# Editing an antibody against an FCP1 homology domain

The starting design is an antibody Fv modelled against the C-terminal region of an FCP1 homology domain-containing protein from the Microgenomates group.

Target sequence: MFFMLQNTHIYNVNVYKETLEVLEKLKDKYRLGIYSEGTKKFQNHKFKSLGLNKYFDKDLIFIVDAKDTKEVLEKIPKDAIIVDDKETICEFLTKNEIRAIWLNRKDNRKSDKCETIYSLFELPVIL

Starting design: VH: QVQLKQSGAELMKPGASVKISCKATGYISTISTDEWVKQRPGHGLEWIGEIYLRTGGTNYNEKFKGKATLTADTSSNTAYMQLSSLTSEDSAVYYCARTILILSKDKDPKPEFFWGQGTSVTVSS VL: DIQLTQSPASLSASVGETVTITCRASGNVFRRLAWYQQKQGKSPQLLVYNINRLADGVPSRFSGSGSGTQYSLKINSLQPEDFGNYYCQHLLLAPYTFGGGTKLELK

Here is the predicted structure of the unmutated complex.
Amino acid sequence: MFFMLQNTHIYNVNVYKETLEVLEKLKDKYRLGIYSEGTKKFQNHKFKSLGLNKYFDKDLIFIVDAKDTKEVLEKIPKDAIIVDDKETICEFLTKNEIRAIWLNRKDNRKSDKCETIYSLFELPVIL
Amino acid sequence: QVQLKQSGAELMKPGASVKISCKATGYISTISTDEWVKQRPGHGLEWIGEIYLRTGGTNYNEKFKGKATLTADTSSNTAYMQLSSLTSEDSAVYYCARTILILSKDKDPKPEFFWGQGTSVTVSS
Amino acid sequence: DIQLTQSPASLSASVGETVTITCRASGNVFRRLAWYQQKQGKSPQLLVYNINRLADGVPSRFSGSGSGTQYSLKINSLQPEDFGNYYCQHLLLAPYTFGGGTKLELK
Repeated sequence: MFFMLQNTHIYNVNVYKETLEVLEKLKDKYRLGIYSEGTKKFQNHKFKSLGLNKYFDKDLIFIVDAKDTKEVLEKIPKDAIIVDDKETICEFLTKNEIRAIWLNRKDNRKSDKCETIYSLFELPVIL
Repeated sequence: QVQLKQSGAELMKPGASVKISCKATGYISTISTDEWVKQRPGHGLEWIGEIYLRTGGTNYNEKFKGKATLTADTSSNTAYMQLSSLTSEDSAVYYCARTILILSKDKDPKPEFFWGQGTSVTVSS
Repeated sequence: DIQLTQSPASLSASVGETVTITCRASGNVFRRLAWYQQKQGKSPQLLVYNINRLADGVPSRFSGSGSGTQYSLKINSLQPEDFGNYYCQHLLLAPYTFGGGTKLELK
């Protein structure tokens, strides 16, 4: 069972701390993965500097164009559980029978086409 | 300890409206949703809808759109359900339920699930 | 909408027996399935959430299992207080529908 998180959420200090606590709770139950834009070398440097590299499986680090939903679908494992702040990706993945959870930090709107959470702290409860 | 207290039984005439309250006492997390469930005599449970207490955002079962209206007053920790245009089909026990996420530095987060005692609505024929 | 088909509708058993109640979903609920017990005249109470996690205070003789669209609640060594109605519910996407219920009666 894989758990995958889009990398762009971790640069805010409060989001970073929340992410670490949640990854610590999930690491024993899931192989942890991440997908991001940019080069793999640049992203691996960022992960090391933030202390995140110890949580993520090196074989589950994917570089994708986040606007290309077909590429995202092709590259992720079919049995993955995905968390992403982009509603359109999560709705597309859900339509394609991949469990995708929209992390909505902007407002309190709830999607009717995919699961919605408002904090990563909800993940240990629903997984 | 959280407890949900619902308003008392209602005897109503056809065509009227009724408003049922659900008040929480005790500690309430900011991450909570109030849900409403219908149970007719001899029938199972039907999910009516939910309201996210912090913002008032709602989702309804399509079957109950136009029948039920969910609101909340966060200052009193009270959720409400109004049933309009009552018919005999609306005679039932109505439950509120809340899922509350309790966040603690010392413990793993887990959901707490609470049910009100139920409110009987009887619509006379 | 995801529909839940619960079976059996009723079940008679003796104290000490092991019983199993099933819940079939019309679509994948991604482990977001809960079980409730309701005794006559009382509110439902959560027994199990996320398929197999016991709520606080629920005896270990209760267990949940399943995957995809097929789920079960098992009660080992039935006790007198276990008689009543049981419901499954999915919690994936609204509407969060319930199964039709199972009445568990003393034989």

All structures and binding effects here are computed, so experiments might tell a different story. Residues are numbered sequentially along each chain.

The heavy-chain CDR3 lies across the target's helical residues F121, E122, P124 and V125, and its D108 pairs with target K25. Heavy-chain E50 forms a salt bridge with K110 in a target loop. The light chain covers target E97, R99, K113 through E115, and the C-terminal tail.

Each candidate is built from the best design so far, called the parent, and compared with it.

## Light-chain L93→R

Light-chain L93, in CDR3, rests against target K113 and C114. What does arginine do here?

Result: Predicted binding is reduced, and the parent stays. No reliable pose emerges, but a long, positive side chain may be unwelcome beside target K113.

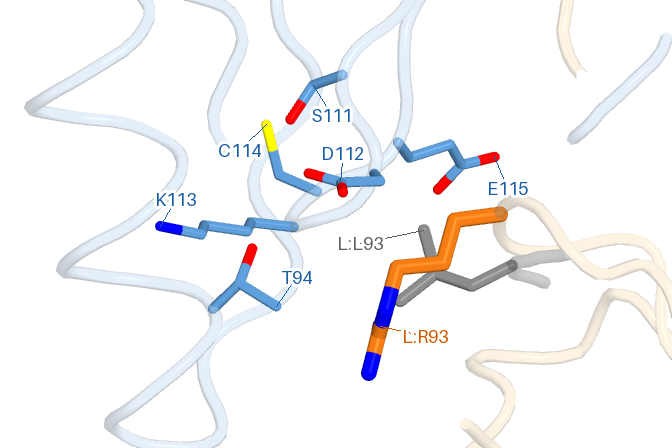
Light-chain L93→R near target K113, C114 and E115, with the old side chain gray, the new one orange and target residues blue. Dashes in these pictures mark polar contacts in a single prediction; the text counts only contacts that most of the models share.

## Heavy-chain Y52→F + light-chain N50→G

Both positions are in CDR2 loops. Heavy-chain Y52 contacts target Y118, while light-chain N50 hydrogen-bonds to the target's V125 backbone and touches I126. How does trimming both play out?

Result: The pair is computed to be unfavorable and is dropped. The pose is uncertain. Losing either the tyrosine hydroxyl or the asparagine's hydrogen bond could be responsible.

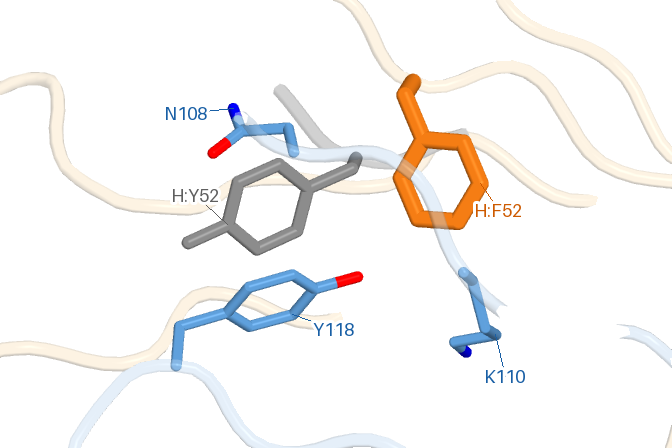
Heavy-chain Y52→F near target N108, K110 and Y118.

## Heavy-chain T55→I + P111→D

Heavy-chain T55, in CDR2, meets target N108, and heavy-chain P111, in CDR3, sits on target V125. What if the first turns hydrophobic and the second charged?

Result: Predicted binding is reduced, so neither edit is kept. The model cannot place the antibody with confidence. Aspartate against a nonpolar valine is a plausible cost, though the isoleucine may contribute.

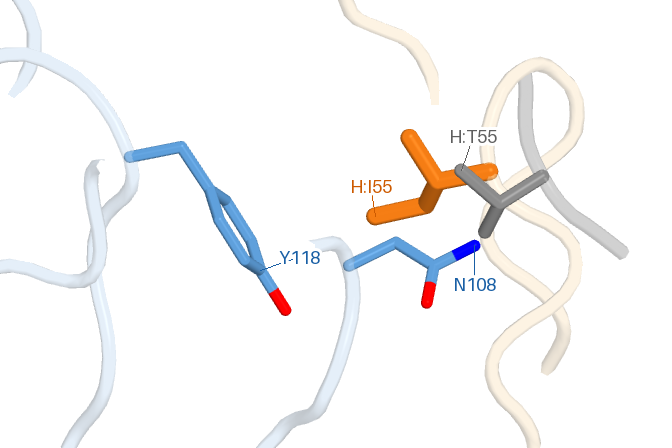
Heavy-chain T55→I near target N108 and Y118.

## Light-chain R32→P

Light-chain R32, in CDR1, lies against target I126 and R99, despite sharing the latter's charge. How does uncharged proline fare?

Result: The edit is computed to be unfavorable, with no dependable pose, and is discarded. Proline removes the like charge, but probably gives up packing and may distort the loop.

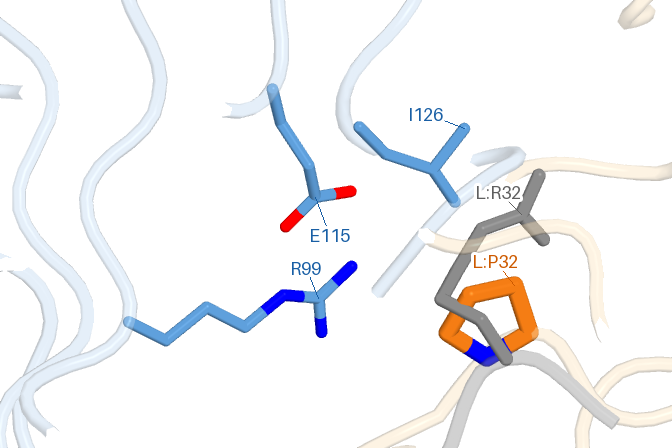
Light-chain R32→P laid onto the parent's pose, near target R99, E115 and I126.

## Heavy-chain L103→Y + K105→P

In the heavy-chain CDR3, L103 contacts target F121, while K105 has no lasting partner. What comes of a tyrosine and a proline here?

Result: Predicted binding is improved, and this candidate becomes the parent. Heavy-chain Y103 still meets target F121, reaches K25 and hydrogen-bonds to E21. Heavy-chain P105 grazes target K25, and light-chain F30 picks up target I98. Tyrosine may suit this spot because its ring packs while its hydroxyl reaches a polar partner, but this candidate cannot separate the two edits.

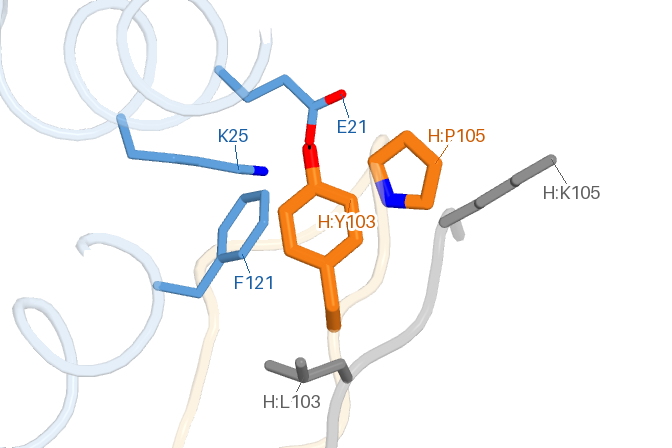
Heavy-chain L103→Y + K105→P near target E21, K25 and F121.

## Heavy-chain S104→T + light-chain F30→V

Heavy-chain S104, in CDR3, makes a backbone hydrogen bond to target K25. Light-chain F30, in CDR1, spans target E97, I98 and R99, with a backbone hydrogen bond to R99. How do two β-branched replacements compare?

Result: The combination is computed to be strongly unfavorable and is set aside. Its contacts cannot be read reliably. Valine may cover too little of the surface under the phenyl ring, or threonine may disturb its own loop.

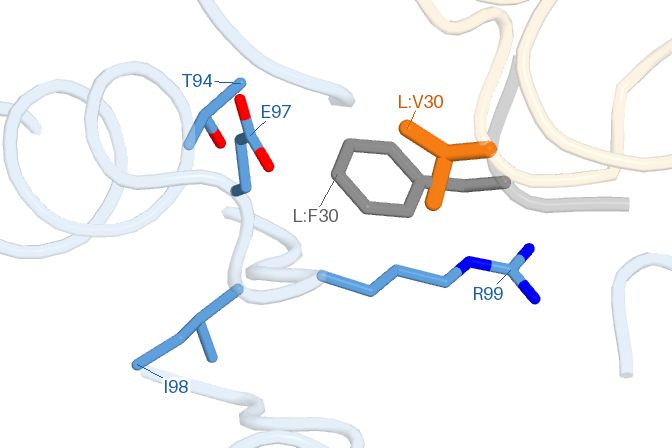
Light-chain F30→V near target T94, E97, I98 and R99.

## Heavy-chain R54→K

Heavy-chain R54, in CDR2, makes no consistent contact with the target. Does lysine make a difference?

Result: Predicted binding is essentially unchanged, and the parent keeps arginine. Lysine finds no regular partner either, which likely explains why this charge-preserving edit matters little.

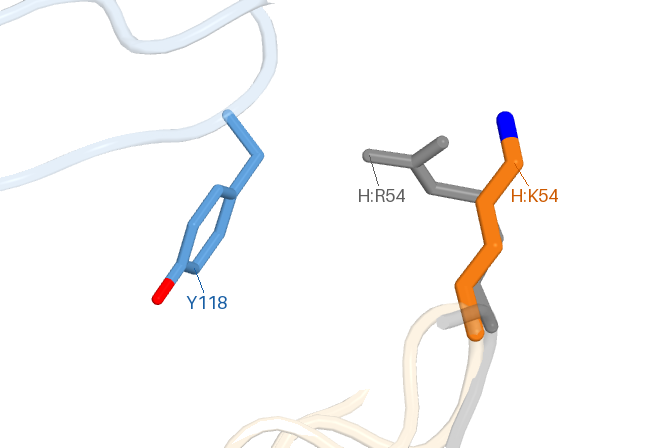
Heavy-chain R54→K shown with target Y118.

## Heavy-chain P105→Q + light-chain R32→Y

Heavy-chain P105 only brushes target K25. In the current parent, light-chain R32 forms a salt bridge with target E115 as well as contacting R99 and I126. What do glutamine and tyrosine bring?

Result: Predicted binding is sharply reduced, and the parent stands. No convincing pose is found. Losing the salt bridge seems the likelier cause, although neither edit is isolated.

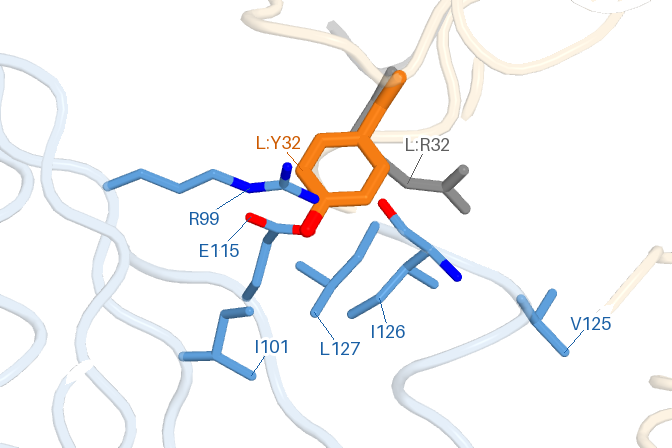
Light-chain R32→Y laid onto the parent's pose, near target R99, E115 and I126.

## Light-chain R32→E

Light-chain R32 sits by both the target's positive R99 and its negative E115. What happens when its charge is reversed?

Result: Glutamate is computed to be highly unfavorable and is rejected. The pose is unresolved. Glutamate could in principle pair with target R99, but trading attraction to E115 for repulsion probably outweighs that.

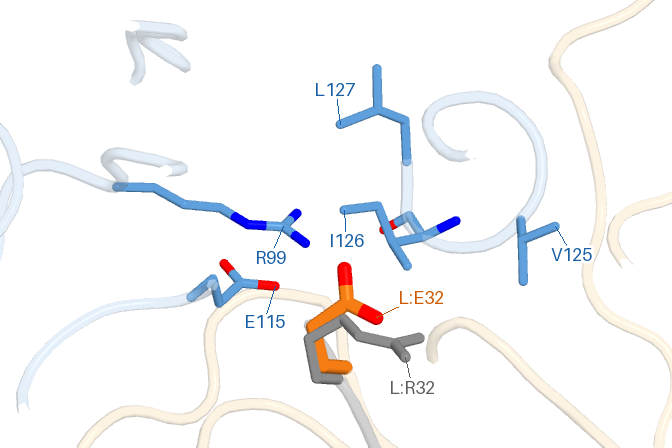
Light-chain R32→E laid onto the parent's pose, near target R99, E115 and I126.

## Heavy-chain R54→K + P105→K

Heavy-chain R54 has no stable partner, and heavy-chain P105 skims target K25. What about lysine at both, which restores the starting residue at 105?

Result: The pair is computed to be roughly neutral, and the parent is retained. Neither lysine holds a target contact. Since heavy-chain R54→K alone is also neutral, the proline appears dispensable, pointing to heavy-chain Y103 as the source of the earlier gain.

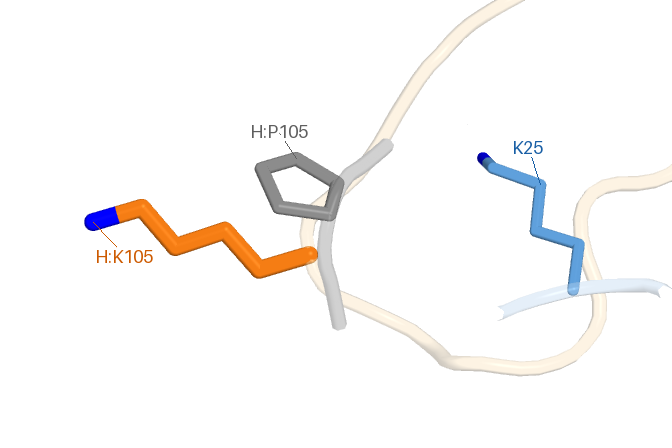
Heavy-chain P105→K shown with target K25.

## Light-chain R32→F + L93→W

Light-chain R32 engages target R99, E115 and I126, and light-chain L93 leans on target K113 and C114. How does the interface take two aromatic rings?

Result: Predicted binding is greatly reduced, and both edits are dropped. With no trustworthy pose, the reasons are tentative: phenylalanine cannot form the salt bridge, and tryptophan may crowd the target loop.

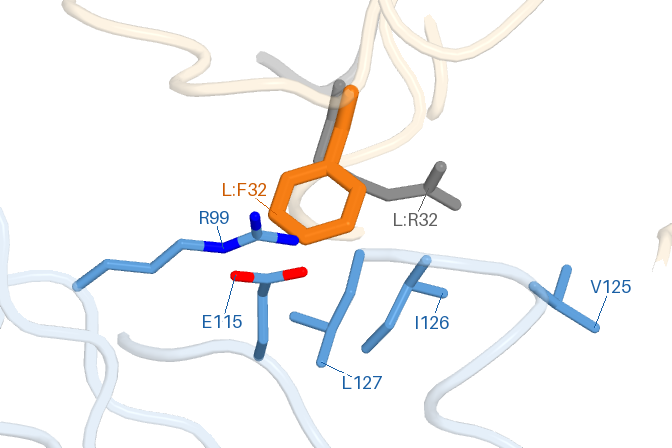
Light-chain R32→F laid onto the parent's pose, near target R99, E115 and I126.

## Light-chain L93→V

Light-chain L93 still lies on target K113 and C114. What does the shorter valine do?

Result: Valine is computed to be favorable and joins the parent. It keeps both contacts and adds target D112. A compact, uncharged side chain seems to fit this loop, consistent with the poorer arginine and tryptophan candidates.

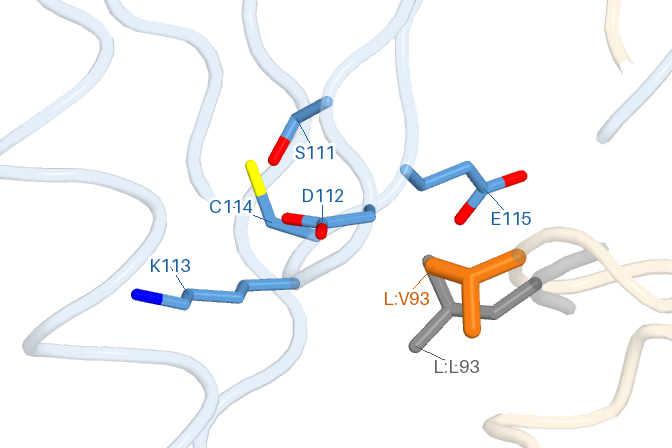
Light-chain L93→V near target D112, K113 and C114.

## Light-chain R53→K

Light-chain R53, in CDR2, hydrogen-bonds to the target backbone at P124, V125 and L127, close to the target's like-charged K29. How does lysine compare?

Result: Predicted binding is about the same, so arginine stays. Lysine only just reaches target L127, and light-chain N50 loses target I126. Meanwhile, heavy-chain D108 gains a salt bridge to target K29, which may offset the lost hydrogen bonds.

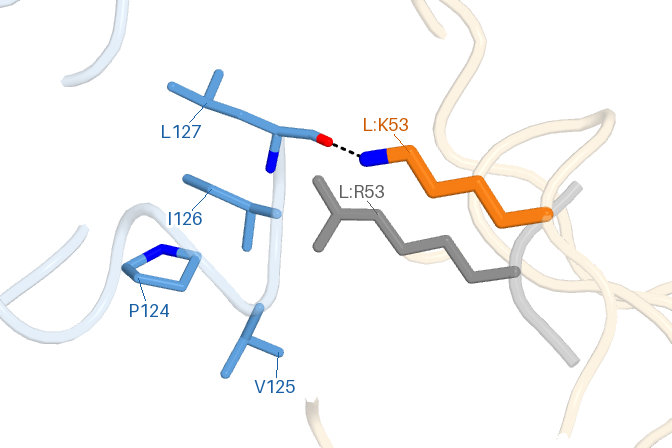
Light-chain R53→K near target P124, V125, I126 and L127.

## Heavy-chain T55→N

In this parent, heavy-chain T55 makes only glancing contact with target N108. What changes with asparagine?

Result: Predicted binding is improved, and the edit is kept. Heavy-chain N55 nestles against target N108 and Y118, with a backbone hydrogen bond to N108. Its longer, polar side chain may fill this spot better than threonine or isoleucine.

Other contacts shift too. Heavy-chain Y52 trades target K110 for E122, heavy-chain N59 meets target K110, and heavy-chain T99 reaches target V125. Heavy-chain Y103 leaves target K25, and light-chain Y96 loses its hydrogen bond to target K110. Some of the gain may come from this resettling.

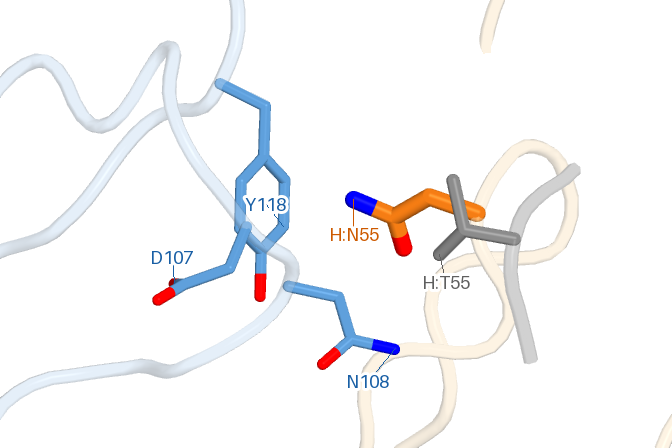
Heavy-chain T55→N near target D107, N108 and Y118, with the old binder laid onto the new pose.

## The final design

The best design carries heavy-chain T55→N + L103→Y + K105→P and light-chain L93→V. Its predicted binding is much improved over the start, and its interface is modelled with confidence.

Final sequence: VH: QVQLKQSGAELMKPGASVKISCKATGYISTISTDEWVKQRPGHGLEWIGEIYLRNGGTNYNEKFKGKATLTADTSSNTAYMQLSSLTSEDSAVYYCARTILIYSPDKDPKPEFFWGQGTSVTVSS VL: DIQLTQSPASLSASVGETVTITCRASGNVFRRLAWYQQKQGKSPQLLVYNINRLADGVPSRFSGSGSGTQYSLKINSLQPEDFGNYYCQHLLVAPYTFGGGTKLELK

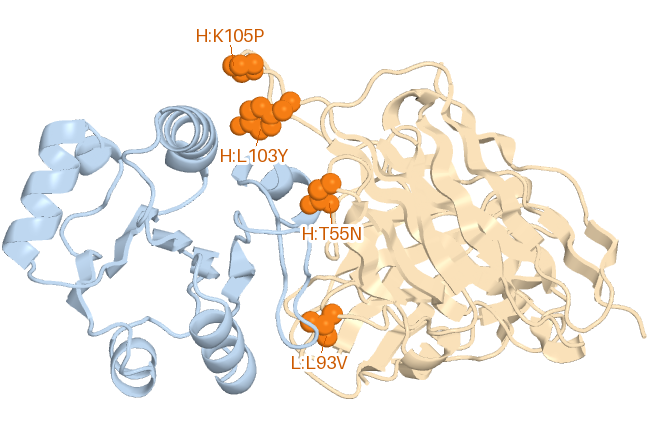
The final complex, with the target pale blue, the binder pale orange and side chains that differ from the start as orange spheres.

## What this target wants

On the target's helical patch of F121, P124 and V125, the predictions favor nonpolar packing from heavy-chain L101, P109 and P111, with an aromatic ring at heavy-chain 103. That tyrosine's hydrogen bond to target E21 is absent from the final model, so packing may be its more lasting role. Acidic side chains meet the surrounding lysines: heavy-chain D108 pairs with target K25 and K29, and heavy-chain E50 with target K110.

Along the target's loops, the predictions favor a polar amide at heavy-chain 55, a compact hydrophobic residue at light-chain 93, and arginine at light-chain 32. Every candidate replacing that arginine fares worse, even though it sits beside a like charge. Bulk or positive charge at light-chain 93 also looks best avoided.

Light-chain F30 and N50 and heavy-chain Y52, S104 and P111 seem worth keeping, though the evidence comes only from paired edits. Heavy-chain 54 and 105 and light-chain 53 each accept lysine with little predicted effect.